# Nanobody swaps against an actinomycete ribonuclease P protein

Target, the ribonuclease P protein component from Actinomycetota: MRRGPITVTWLAGDPAEPPRVAYAIGRRAGGAVVRNRIRRRLRAITREVGAQLRPGAYLFGATAAAASLSYGDLRATVCQALDALHRP

Starting nanobody, numbered sequentially: EVQLVESGGGLVQPGGSLRLSCAASGRTSSIEYMGWFRQAPGQEREFVALERWRGSRAKYSDSAKGRFTISRDNAKNTVYLQMNSLKPEDTGVYFCAALAVGREFDIYWGQGTQVTVSS

Modelled complex:
Amino acid sequence: MRRGPITVTWLAGDPAEPPRVAYAIGRRAGGAVVRNRIRRRLRAITREVGAQLRPGAYLFGATAAAASLSYGDLRATVCQALDALHRP
Amino acid sequence: EVQLVESGGGLVQPGGSLRLSCAASGRTSSIEYMGWFRQAPGQEREFVALERWRGSRAKYSDSAKGRFTISRDNAKNTVYLQMNSLKPEDTGVYFCAALAVGREFDIYWGQGTQVTVSS
Repeated sequence: MRRGPITVTWLAGDPAEPPRVAYAIGRRAGGAVVRNRIRRRLRAITREVGAQLRPGAYLFGATAAAASLSYGDLRATVCQALDALHRP
Repeated sequence: EVQLVESGGGLVQPGGSLRLSCAASGRTSSIEYMGWFRQAPGQEREFVALERWRGSRAKYSDSAKGRFTISRDNAKNTVYLQMNSLKPEDTGVYFCAALAVGREFDIYWGQGTQVTVSS
């Protein structure tokens, strides 16, 4: 699933285990400082919306454009991606 | 803490097959998922396949479905990617990935193995 500069992939997992989130931010997204900033913000957002996560693994990717979004716009993009990913 | 070594890449003609291998070492008991990503020249690294380390669930990208099969040998701490019906657009560096719990849940990468599909 892609929404703007964000991609998300979900593999369903064991309902008895907590959801897991990983951040696959490649070097084309920027230098180490930029990539770490994107990762930290995505981690904060995914923790804020954790109740919406289903069992399994979520894999988030990002392009360099993600660094240009405000925190609020990034959060809205993540929520849109999750909503679209889990639409029946 | 987790080291990943890929092998099996090479040059193959369109329609051909390759089998990639990725051996994990180090703190392998912490691995929860293993999978494959690829990166074509000038492109972002993209998801190919992911498999739960214990269980039968696997996920494939749209481009991989029906042509690629992820599998594993838990005793050897190895994940495989069987790639059939290869196309020139499959050309790129294929990276093994392990999703594991260390201090926190994170992703570990191999060095990559080159796959070239060309006549």

All structures and effects on binding are computed estimates, untested by experiment.

## Y33Q and A58M

Problem: What do Y33Q in CDR1 and A58M in CDR2 do?

Solution: The calculation strongly disfavors them. Binder Tyr33 rests against target Leu11 and Ala57, a nonpolar patch that may suit glutamine poorly, but the mutant has no reliable pose to check.

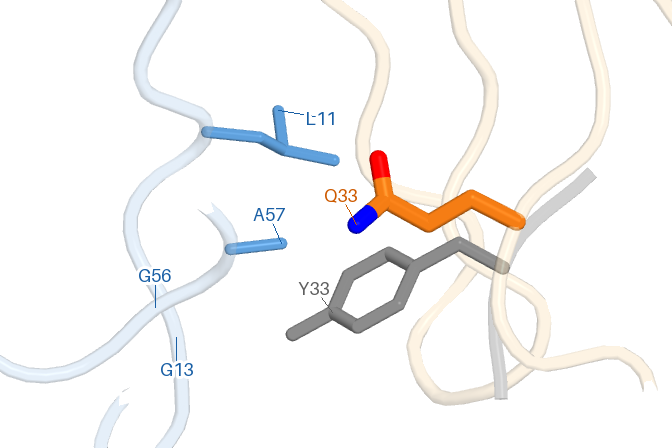
Y33Q near target Leu11 and Ala57, with the old side chain gray, the new orange and the target blue. Only one of the repeated predictions is pictured each time, with dashes for its possible hydrogen bonds; the text follows the consensus of the predictions, so the two can differ.

## Y33F, A58F and I107L

Problem: How do Y33F, A58F and the CDR3 swap I107L fare?

Solution: Predicted binding is much weaker. Phenylalanine keeps the ring that meets target Leu11, yet the model cannot place this mutant confidently, leaving the cause open.

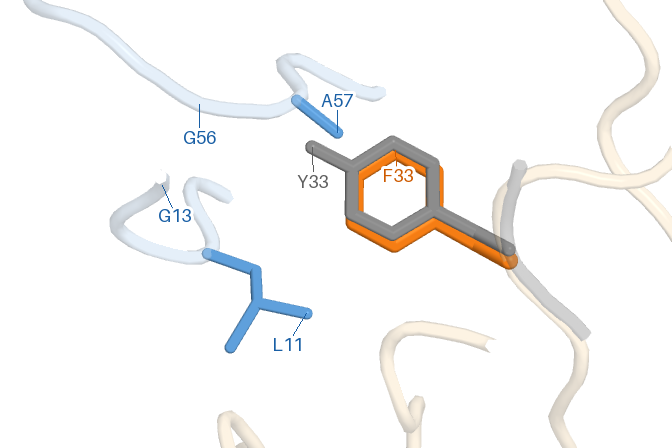
Y33F near target Leu11 and Ala57.

## R52K and A58V

Problem: What follows from R52K and A58V in CDR2?

Solution: This mutant is predicted to bind more tightly and becomes the parent. Lysine keeps arginine's positive charge and salt bridge to target Glu17, while valine, like alanine, only grazes target Leu11. These similar contacts do not explain the gain.

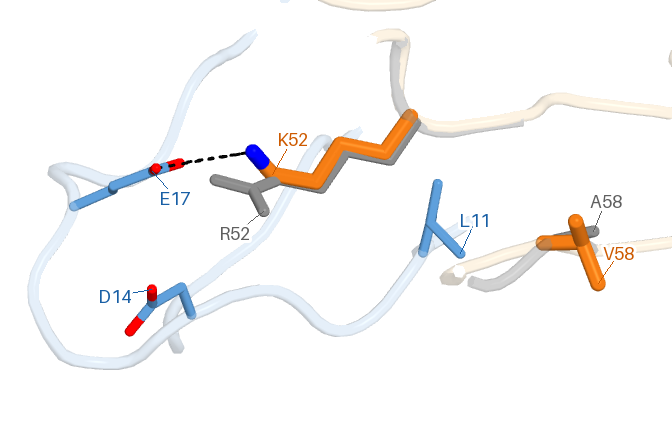
R52K and A58V near target Leu11 and Glu17.

## L50W, R57Q and F105N

Problem: What about L50W and R57Q in CDR2, with F105N in CDR3?

Solution: They are heavily disfavored by the calculation. Binder Trp50 still meets target Leu11, but Gln57 loses arginine's packing on target Ala12. Binder Asn105 trades a ring's packing across target Arg20, Val21 and Ala22 for a backbone hydrogen bond, probably a poor exchange. Several framework contacts also go.

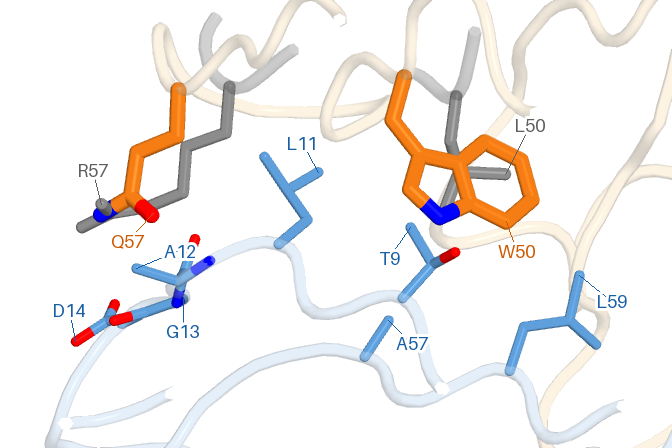
R57Q and L50W near target Leu11, Ala12 and Gly13.

## E32N, Y33V and K52N

Problem: How do E32N and Y33V in CDR1 fare with K52N?

Solution: The calculation favors this mutant, making it the parent. The asparagines give up salt bridges to target Arg20 and Glu17, and the smaller Val33 keeps target Leu11 but not Ala57.

Some framework packing is lost, but binder Lys59 gains a hydrogen bond to the target Trp10 backbone, binder Val101 reaches target Arg20, and binder Phe105 reaches target Ala57. A closer fit of the loops may outweigh the exposed charge pairs, though no single swap can be credited.

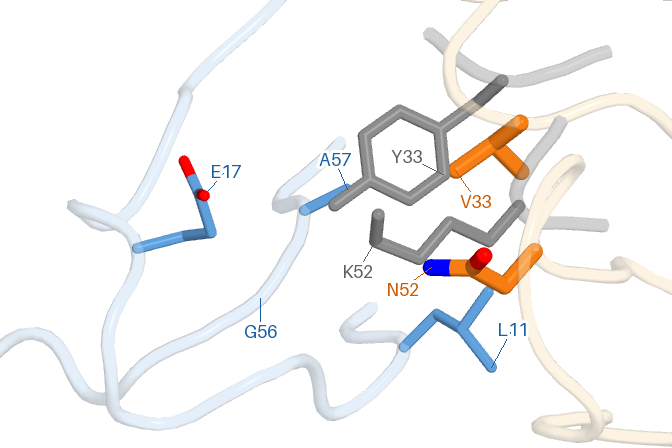
Y33V and K52N near target Leu11, Glu17 and Ala57.

## K59W and I107V

Problem: What happens with K59W in CDR2 and I107V?

Solution: Much weaker binding is predicted, with no dependable pose. Bulky tryptophan could disrupt binder Lys59's bond to the target Trp10 backbone, while valine shortens a side chain lying against target Ala24 and Leu59.

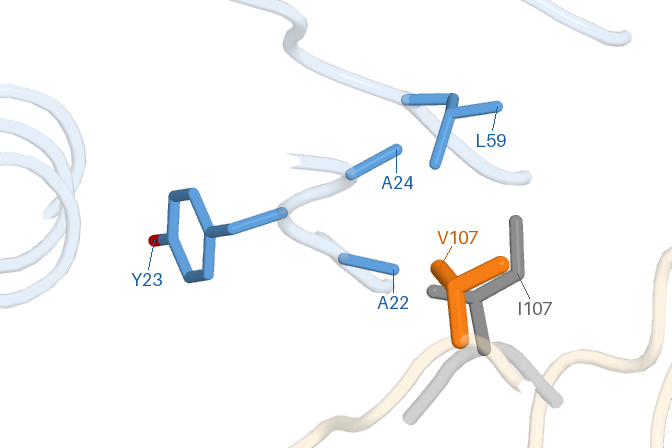
I107V near target Ala24 and Leu59.

## L50I, E51D and D106N

Problem: Do L50I, E51D and D106N matter?

Solution: Yes, the calculation strongly disfavors them. The replaced residues only skim target Thr9, Leu11 and Ala22, and the mutant's placement is uncertain, so contacts offer no explanation.

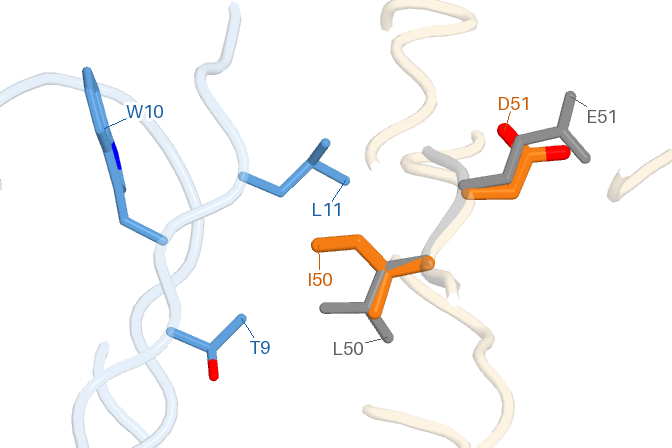
L50I and E51D overlaid on the parent's pose, near target Thr9 and Leu11.

## V33Y and R57S

Problem: What comes of V33Y and R57S?

Solution: The mutant is expected to bind far more weakly. Binder Tyr33 regains target Ala57 and hydrogen-bonds to its backbone. Binder Ser57 bonds to the target Ala12 backbone but loses arginine's packing along target Leu11 to Gly13, a loss the new bonds may not repay.

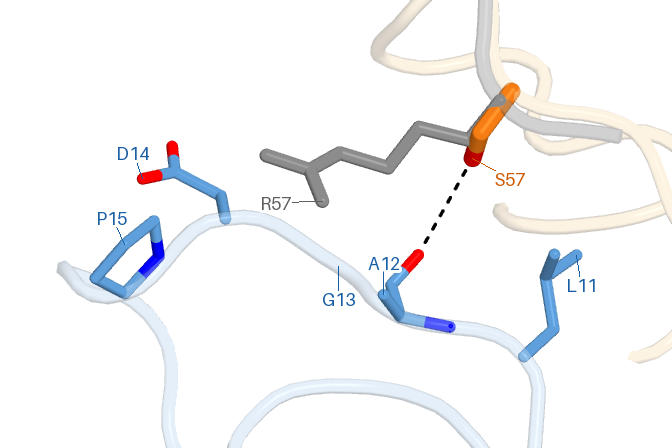
R57S near target Leu11, Ala12 and Gly13.

## F105M and I107V

Problem: How does CDR3 respond to F105M and I107V?

Solution: Predicted binding is about unchanged, and the parent stays. Binder Met105 loses target Val21 but covers Arg20, Ala22 and Ala57, while binder Val107 keeps target Ala24 and Leu59. Nonpolar replacements can apparently serve here, which points to K59W as the likelier trouble in the earlier pair.

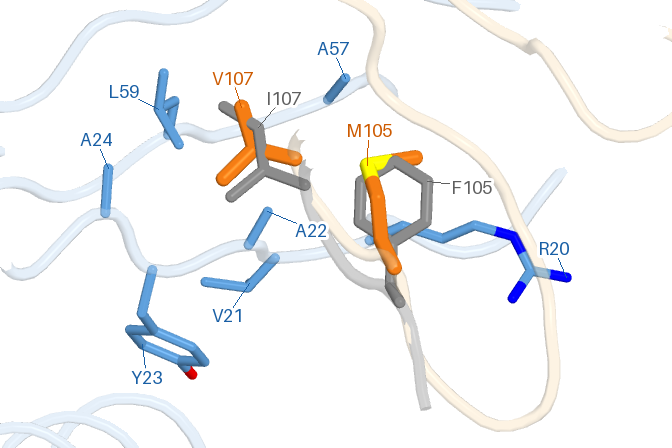
F105M and I107V near target Arg20, Ala22, Ala24 and Leu59.

## V58L, L99T and F105N

Problem: What do V58L, L99T and F105N do together?

Solution: The calculation sharply disfavors them and finds no convincing pose. Binder Val58 and Leu99 make only light contact, but Phe105 covers target Arg20 to Ala22 and Ala57, a surface that small, polar asparagine probably cannot span.

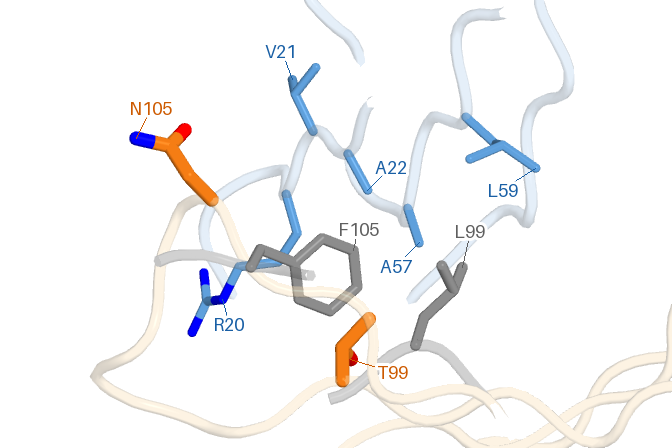
F105N and L99T near target Arg20, Ala22 and Ala57.

## N32Y, L50I and N52I

Problem: How do N32Y, L50I and N52I fare?

Solution: Predicted binding weakens greatly, and the pose is unresolved. The parent's residues just brush target Ala57, Thr9 and Leu11. Greasier replacements for the asparagines might crowd this rim.

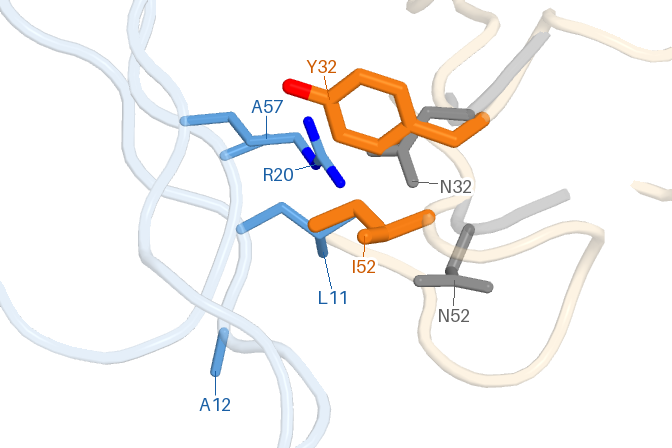
N32Y and N52I overlaid on the parent's pose, near target Leu11 and Ala57.

## K59R, L99T and I107R

Problem: What is the effect of K59R, L99T and I107R?

Solution: They are strongly disfavored by the calculation, which yields no trustworthy pose. Binder Arg59 keeps lysine's charge, but Arg107 would put a charge against nonpolar target Ala24 and Leu59, a plausible cost.

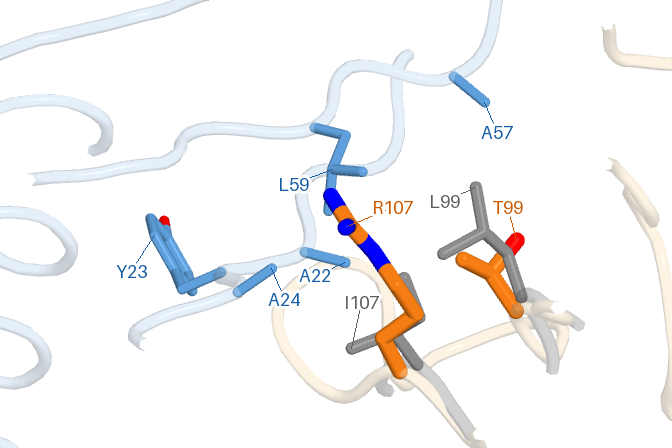
I107R and L99T overlaid on the parent's pose, near target Ala24 and Leu59.

## N52D and L99I

Problem: What changes with N52D and L99I?

Solution: The mutant is predicted to bind much more weakly and has no clear placement. Both positions touch the target lightly. Binder Asp52 might repel target Glu17, the salt-bridge partner of earlier residues there.

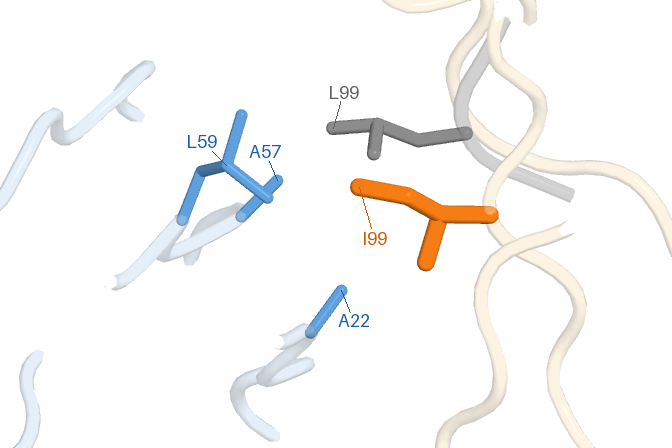
L99I near target Ala22, Ala57 and Leu59.

## V33F and R57Y

Problem: How are V33F and R57Y received?

Solution: The calculation disfavors them by a wide margin. Rigid rings may fit around target Leu11 less well than compact valine and flexible arginine, though no firm pose shows this.

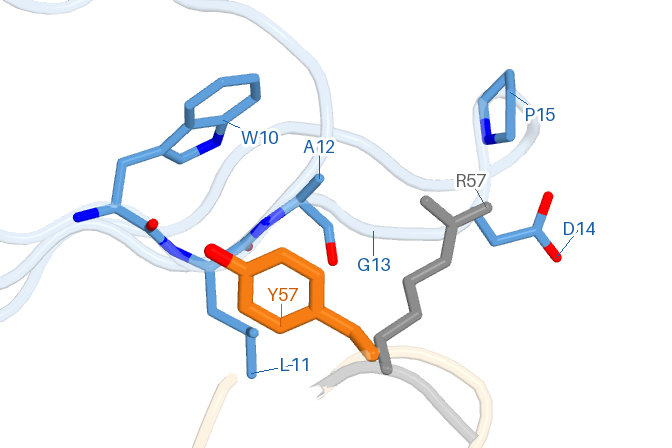
R57Y overlaid on the parent's pose, near target Leu11, Ala12 and Gly13.

## N32W and V58L

Problem: What results from N32W and V58L?

Solution: Far weaker binding is predicted. Binder Leu58, like valine, scarcely meets target Leu11. Binder Trp32 adds packing on target Arg20, Gly56 and Ala57, while binder Phe105 loses that alanine, so the rings may compete for space.

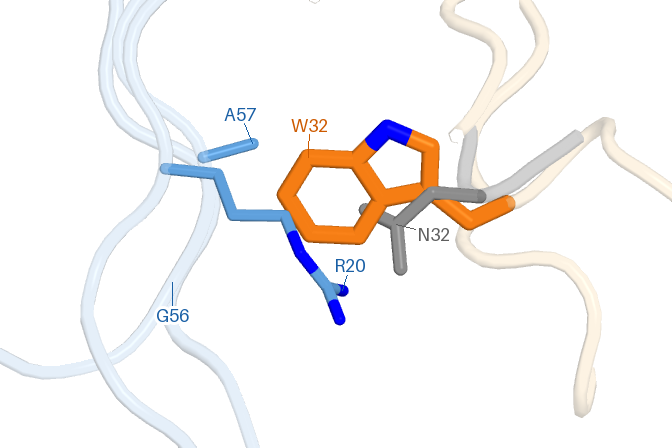
N32W near target Arg20, Gly56 and Ala57.

## N52M, V58Y and F105L

Problem: Where do N52M, V58Y and F105L lead?

Solution: The calculation heavily disfavors them. Binder Met52 adds packing on target Leu11 and Gly56, and Tyr58 stays peripheral. Binder Leu105 keeps target Arg20 to Ala22 but misses Ala57, so reach may matter, though this hardly explains so large a drop.

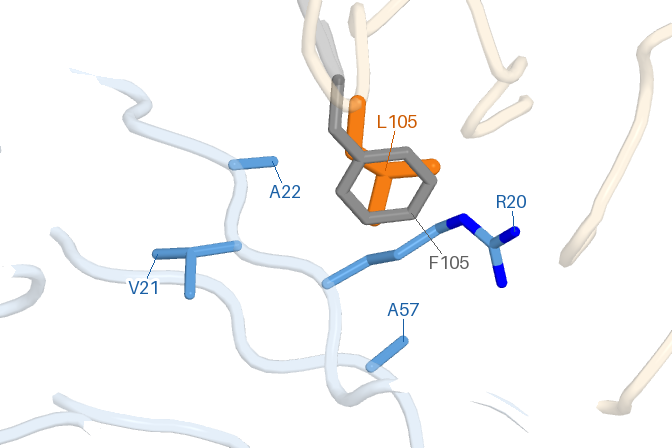
F105L near target Arg20, Val21, Ala22 and Ala57.

## R57T, D106P and I107T

Problem: What do R57T, D106P and I107T bring?

Solution: Predicted binding falls steeply, without a credible pose. Threonine is shorter than the arginine along target Leu11 to Gly13 and more polar than the isoleucine on target Leu59. Proline may also bend CDR3.

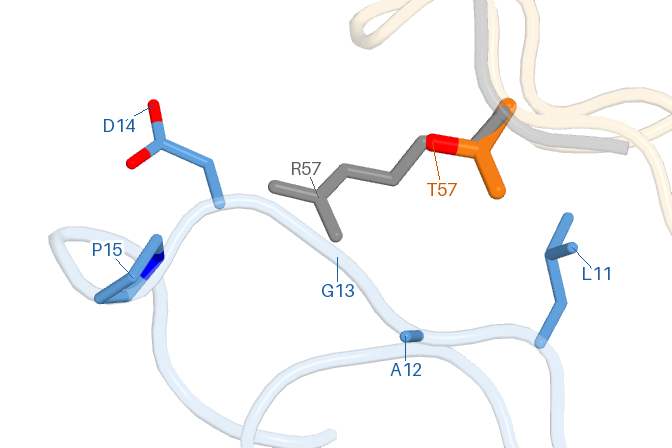
R57T overlaid on the parent's pose, near target Leu11, Ala12 and Gly13.

## V33I and R57K

Problem: How do V33I and R57K fare?

Solution: This mutant is predicted to bind far more weakly, and its pose is uncertain. Isoleucine adds a carbon beside target Leu11, while lysine keeps arginine's charge without its flat guanidinium group. Shape may matter at either site.

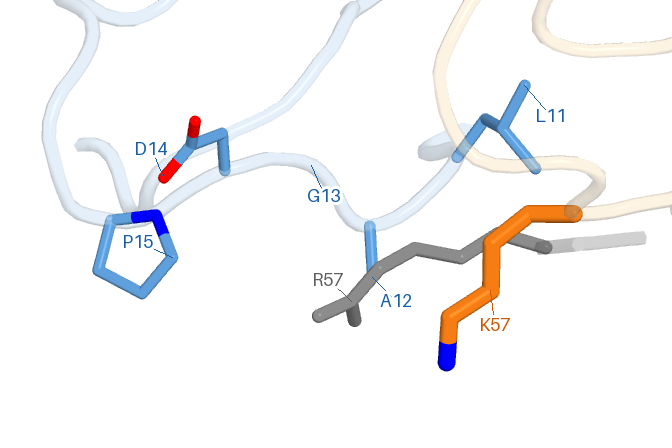
R57K near target Leu11, Ala12 and Gly13.

## What this target wants

The best design carries E32N, Y33V, R52N and A58V. The calculation strongly favors it over the start, with moderate confidence in its interface.

Final nanobody: EVQLVESGGGLVQPGGSLRLSCAASGRTSSINVMGWFRQAPGQEREFVALENWRGSRVKYSDSAKGRFTISRDNAKNTVYLQMNSLKPEDTGVYFCAALAVGREFDIYWGQGTQVTVSS

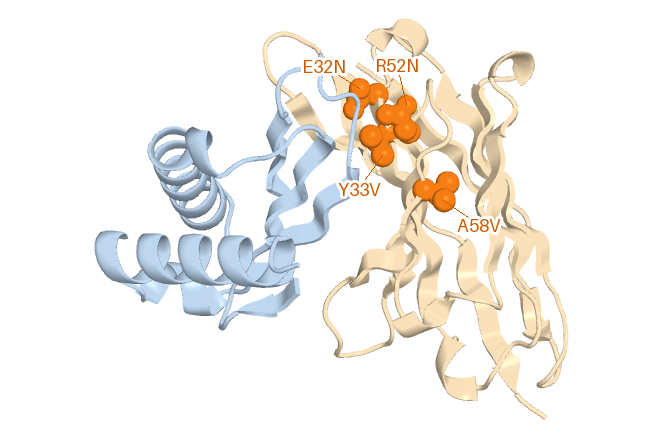
The final complex, with the target pale blue, the binder pale orange and the changed side chains as orange spheres.

The predictions favor nonpolar cover of the target's strands: binder Val33 on target Leu11, Phe105 across target Arg20 to Ala22 and Ala57, and Ile107 on target Ala24 and Leu59. Methionine at binder 105 with valine at 107 is tolerated. Binder Val101, Phe37 and Phe47 add packing on target Arg20, Leu59 and Thr9, respectively.

They also favor keeping long binder Arg57 along target Leu11 to Gly13, and binder Lys59 bonded to the target Trp10 backbone. Binder Glu44 and Glu104, never varied, form salt bridges with target Arg28 and Arg43.

The calculation disfavors mutants with bulkier residues at binder 32, 33 or 58, polar ones at 105 or 107, or any tested replacement of Arg57 or Lys59. Because swaps always came in groups, these preferences for individual positions remain inferences.